The target is an outer membrane lipoprotein BamD-like domain-containing protein from Nitrospirota.

Target sequence: MKRVAAWMIPSLLLVLTACGPDQAAQLLETAQFEERQTNKAHARELYEEILRHYPDSPAAKTARTRLTELADKP

Starting antibody Fv, numbered sequentially along each chain: VH: EVQLVESGAEVVKPGASVKMSCKASGYTFTYSLMHWIKQTPGQGLEWIGAINPEDDDTSYTQKFKVKATLTSDKSSSTAYMQLSSLTSEDSAVYFCARTEPKHKGAFPYWGQGTSVTVSS VL: DIVMTQSPASLTVSLGQRATISCRASKSVIFGTMNALHWYQQRPGQPPKLLIYLASKLESGVPARFNGSGSGTDFTLNIHPVEEEDAATYYCQHTYEPPTTFGSGTKLEIK

All structures and binding changes here come from a model's prediction of each variant's interface, not from measurement.

The first step combines VL F31P, T33V and E97L, and with them in the sequence, predicted affinity is far lower. In the starting design, our initial baseline, VL F31 rests against target Q32, F33 and R36, VL T33 hydrogen-bonds to target E29, and VL E97 forms a salt bridge with target R36. The mutations remove a ring, a hydroxyl and a charge together, and the variant cannot be placed reliably, so none can be singled out.

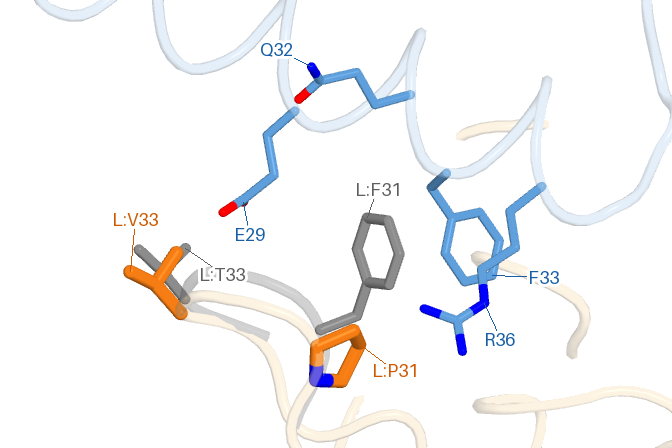
VL F31P and T33V laid onto the baseline pose near target E29, Q32, F33 and R36, with old side chains gray, new ones orange and target residues blue. Each close-up shows one of several predicted models, with close polar atoms joined by dashes; the text follows the consensus of the predictions, so the two can differ.

With VL F31L alone, the binder is predicted to hold the target far less tightly. No dependable pose emerges. Leucine is still hydrophobic, which suggests that this stretch of target helix prefers a flat ring.

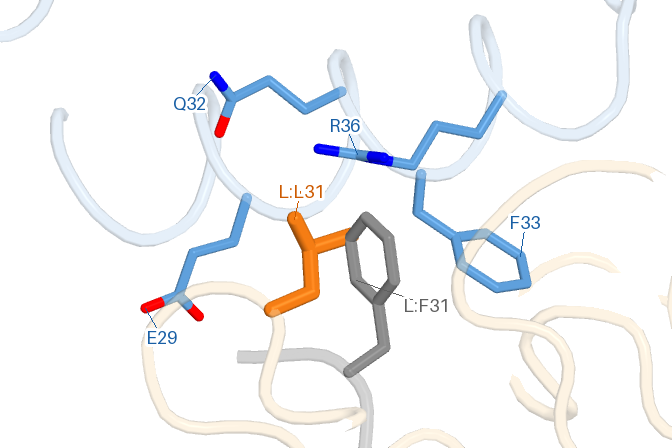
VL F31L beside target E29, Q32, F33 and R36.

Owing to VL T33N, the modeled complex weakens. Threonine sits against target E29 and hydrogen-bonds to it through both backbone and side chain. Asparagine carries its polar group farther out and may miss that geometry, though its pose is too uncertain to tell.

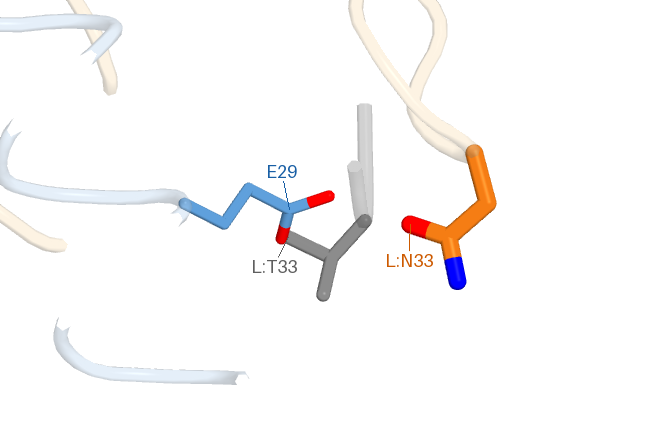
VL T33N beside target E29.

The next step models VH Y31L, which appears to leave binding unaffected. Tyrosine only grazes target H42, and leucine only grazes target H42 and E45, so little is lost or gained. The baseline stays.

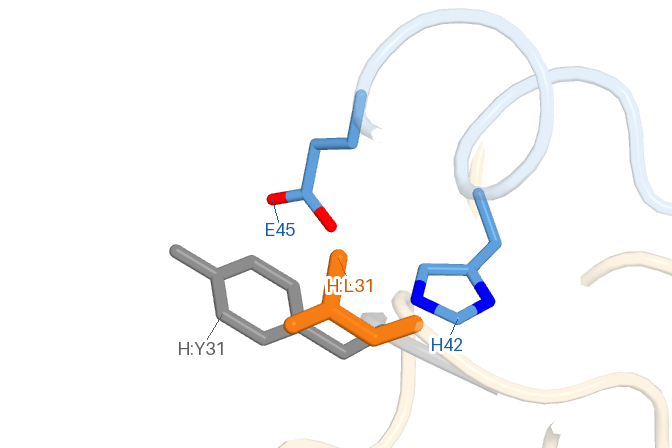
VH Y31L beside target H42 and E45.

After VH S59H, predicted binding remains comparable. Histidine leans on and hydrogen-bonds to target T38, which serine scarcely reaches. VH E54 also gains a salt bridge with target R44, and VH P101 meets target E34. These added contacts bring no clear benefit, and the mutation is not kept.

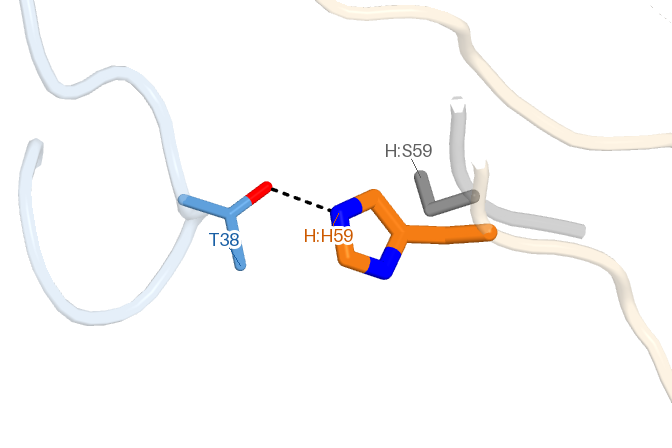
VH S59H beside target T38.

Once VH Y31K, VL Y96L and VL P98G are in the sequence, affinity is expected to be lower. In the baseline, VL Y96 lies against target R36, VL P98 brushes target R36 and Q37, and VH Y31 is peripheral. Losing the VL ring or loosening CDR-L3 with glycine could be responsible, but there is no reliable pose to inspect.

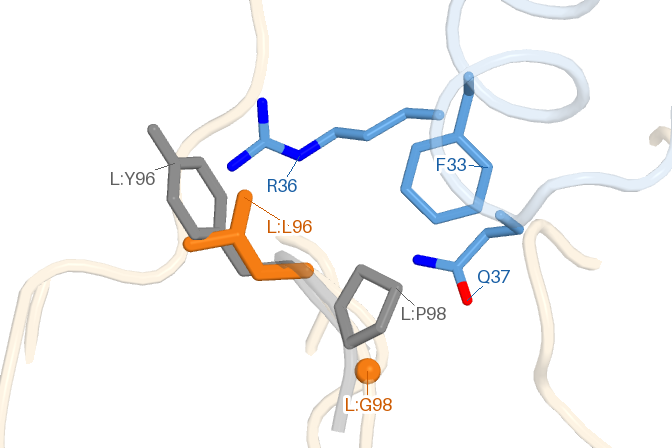
VL Y96L and P98G beside target F33, R36 and Q37.

With VL M34F, the binder is predicted to bind more tightly. Phenylalanine touches target E29 and F33 just as methionine does, but a rigid ring may fit better against the target's own ring. VL F31 now reaches target E29 too, while the salt bridge from VL E97 to target R36 is lost. This variant becomes the baseline.

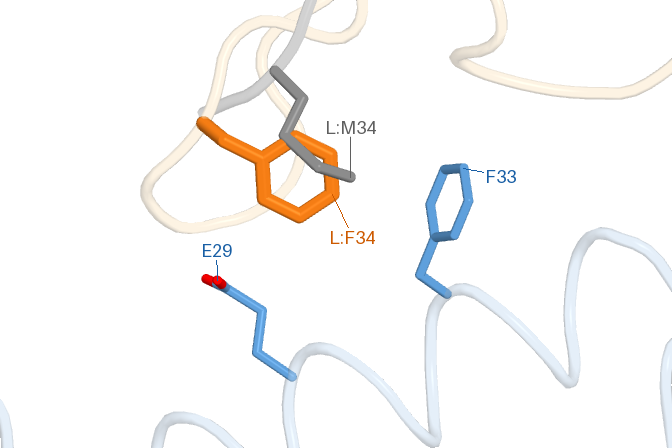
VL M34F beside target E29 and F33.

Owing to VH Y31L, VH N52F and VL G32K together, the computed complex weakens. VH F52 settles against target A41 and H42, and VL K32 against target E29 and Q32, where their predecessors hardly engage the target. CDR-L3 also gains contact with target R36. However, VH position 31 loses the backbone hydrogen bond it makes to target H42 in this baseline, VH P101 leaves the same histidine, and VL F31 leaves target E29. The losses may outweigh the gains.

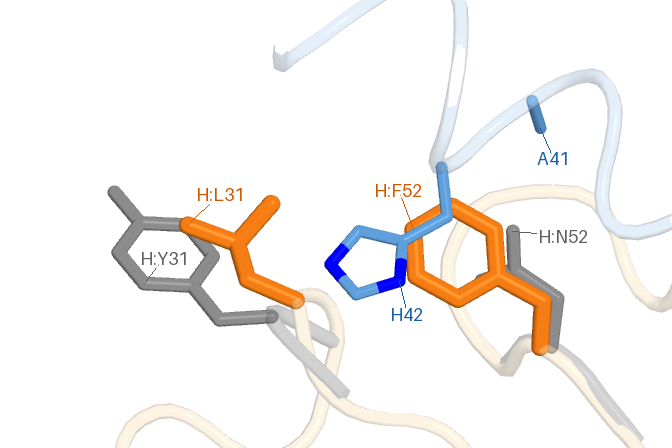
VH N52F and Y31L near target A41 and H42, with the old binder laid onto the new pose.

Modeled next are VH P101A, K104P and G105P, which appear to impair binding severely. In the baseline, VH P101 contacts target H42, VH K104 lies along target T30 and F33, and VH G105 skims target F33. Moving prolines around probably reshapes CDR-H3, and the model finds no convincing placement.

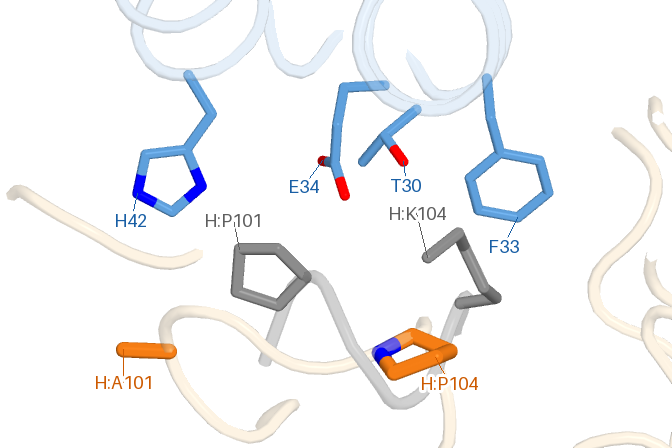
VH P101A and K104P laid onto the baseline pose near target T30, F33, E34 and H42.

After VH K104L, predicted binding deteriorates sharply. Leucine still touches target T30 and F33. Elsewhere, VL E97 regains its salt bridge with target R36 and VL F31 loses target E29. These modest changes do not explain so large a drop.

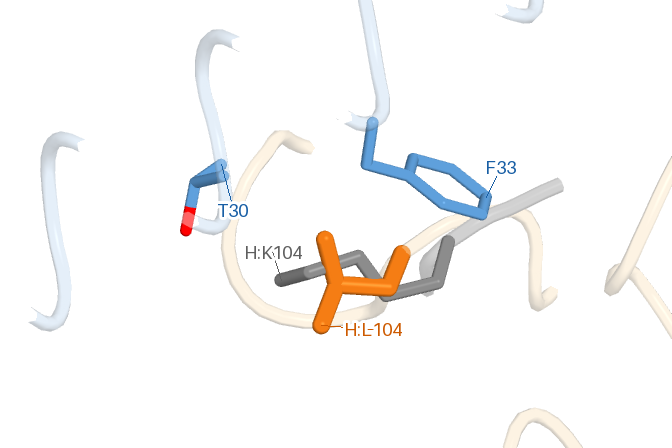
VH K104L beside target T30 and F33.

Once VH N52W, VH P101N and VL T95Y are in place, predicted affinity is far lower. Contacts actually grow: VH W52 covers target A41, H42 and E45, and VH N101 hydrogen-bonds to target H42 in place of proline's packing. VL Y95 keeps the backbone bond to target Q37, presses against target F33 and Q37, and bonds to target N39. But VL K27 ends up near the like-charged target R36. That repulsion or the lost proline may contribute, though this step cannot separate the causes.

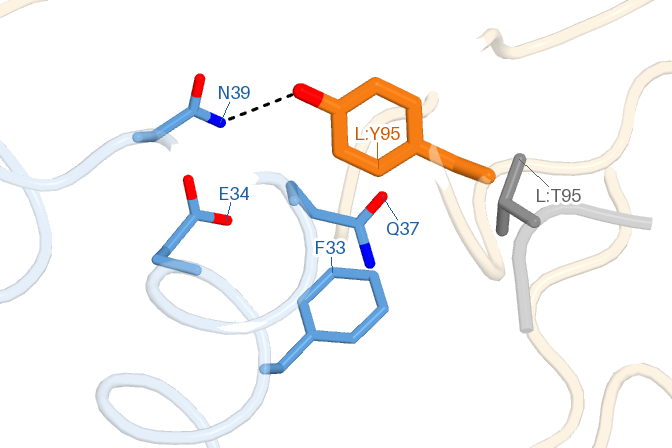
VL T95Y beside target F33, E34, Q37 and N39.

With VL F31Y, the modeled binder holds the target about as tightly. The ring keeps target E29, F33 and R36 but loses Q32, while on the other chain VH Y31 gains contact with target A41, H42 and E45. The result fits a preference for a ring at VL position 31, and the baseline is unchanged.

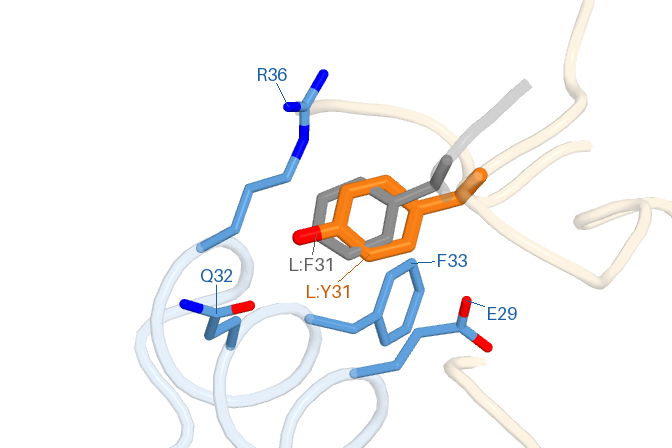
VL F31Y beside target E29, Q32, F33 and R36.

Owing to VL F31H, the predicted complex strengthens. Histidine preserves the packing against target E29, Q32, F33 and R36, and adds hydrogen bonds to R36 and to the backbone of E29 and F33. A compact polar ring seems to suit this partly polar surface. The pose shifts, bringing VL Y96 against target R36 and drawing VH L33, P101 and K104 away from target N39, H42 and T30, respectively. VL F31H joins M34F in the baseline.

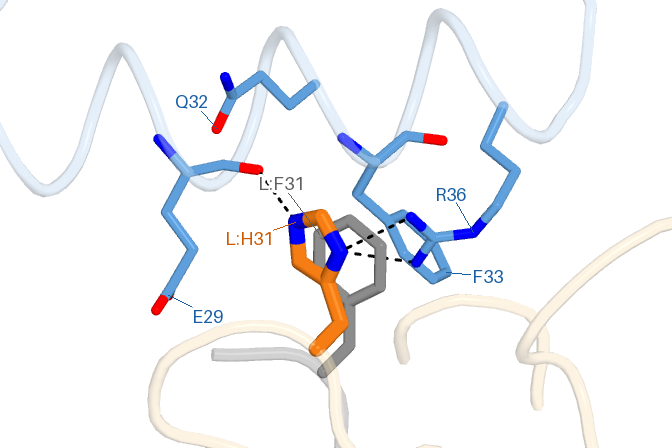
VL F31H beside target E29, Q32, F33 and R36.

VH K104L is now modeled on this new baseline, and it appears to impair binding greatly. Lysine here rests on target F33, whereas the leucine variant has no trustworthy pose. As a lone mutation, leucine fares poorly on both baselines.

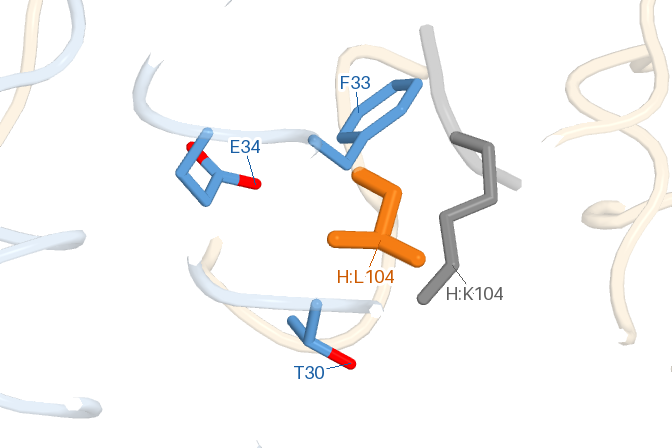
VH K104L beside target T30, F33 and E34.

After VL Y96E, computed binding deteriorates steeply. Tyrosine lies against target R36 while its backbone hydrogen-bonds to target R36 and Q37. Glutamate could in principle pair with arginine, yet the variant cannot be positioned with confidence. A broad ring probably serves better here than an opposite charge.

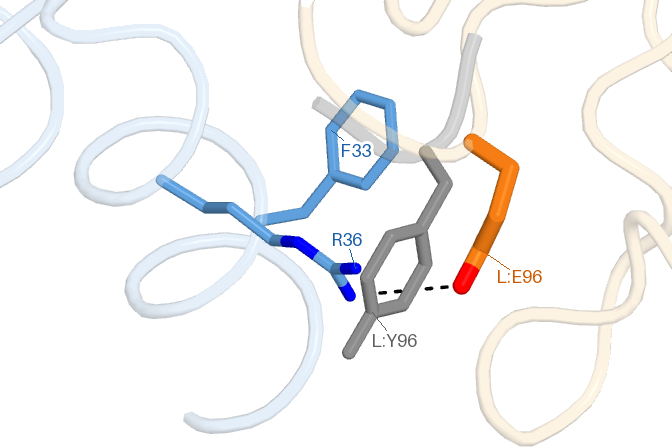
VL Y96E beside target F33 and R36.

Once VL T33S is in the sequence, predicted affinity is essentially unchanged. Serine gives up the packing against target E29 but retains the backbone and side-chain hydrogen bonds. Taken with the asparagine result, this points to a short hydroxyl side chain as the useful feature. The baseline keeps threonine.

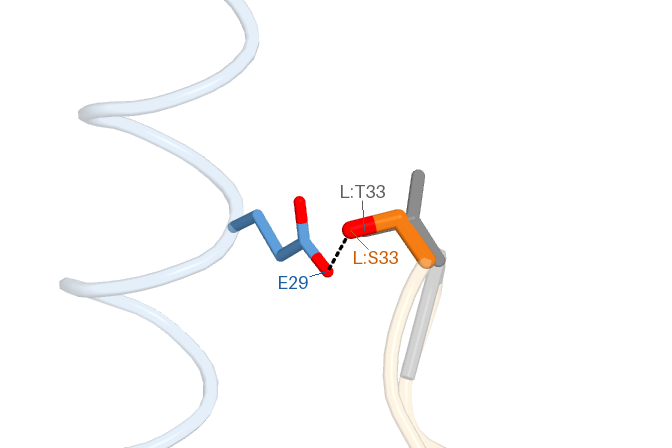
VL T33S beside target E29.

With VH K104L, VL E97D and VL T100F together, the binder is predicted to bind more tightly. In a shifted pose, VH L104 keeps contact with target F33, reaches E34 and makes a backbone hydrogen bond to Q37. VL F100 meets target Q37, where threonine has no steady contact, and VL D97 stays against target R36. VH Y31 engages target A41, H42 and E45, while VL H31 lets go of target E29 and no longer packs against R36. Since VH K104L alone is strongly unfavorable, the VL mutations may enable a pose that accommodates it, but no single mutation can take the credit. All three are kept.

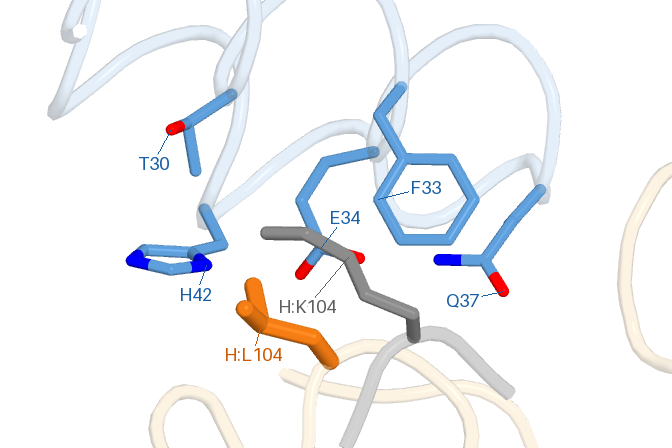
VH K104L near target T30, F33, E34, Q37 and H42, with the old binder laid onto the new pose.

The best design overall thus carries VH K104L and VL F31H, M34F, E97D and T100F. Its predicted binding is far better than that of the starting design, with moderate confidence in the modeled interface.

Final sequence: VH: EVQLVESGAEVVKPGASVKMSCKASGYTFTYSLMHWIKQTPGQGLEWIGAINPEDDDTSYTQKFKVKATLTSDKSSSTAYMQLSSLTSEDSAVYFCARTEPKHLGAFPYWGQGTSVTVSS VL: DIVMTQSPASLTVSLGQRATISCRASKSVIHGTFNALHWYQQRPGQPPKLLIYLASKLESGVPARFNGSGSGTDFTLNIHPVEEEDAATYYCQHTYDPPFTFGSGTKLEIK

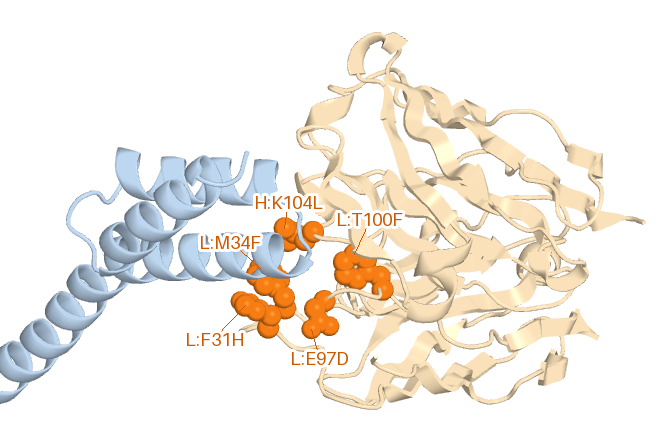
The whole final complex, with the target pale blue, the binder pale orange and side chains that differ from the start as orange spheres.

For this target, the predictions favor a binder that surrounds the helical face bearing target E29, F33, R36 and Q37. CDR-L1 gives the clearest guidance: a ring at VL 31, with histidine the best tried, a small hydroxyl side chain at VL 33 for target E29, and phenylalanine at VL 34 against target F33. In CDR-L3, they favor keeping tyrosine at VL 96 against target R36. Leucine at VH 104, aspartate at VL 97 and phenylalanine at VL 100 are supported only as a set.

VH completes the modeled interface, with Y31 and P101 against target H42, E54 paired with target R44, and D55 and D57 paired with target K40, although no step mutates those acidic residues. The predictions argue against leucine at VL 31, asparagine at VL 33, glutamate at VL 96, VH K104L on its own and rearranged prolines in CDR-H3. They also disfavor both combinations that put a bulky ring at VH 52, even though these add contacts.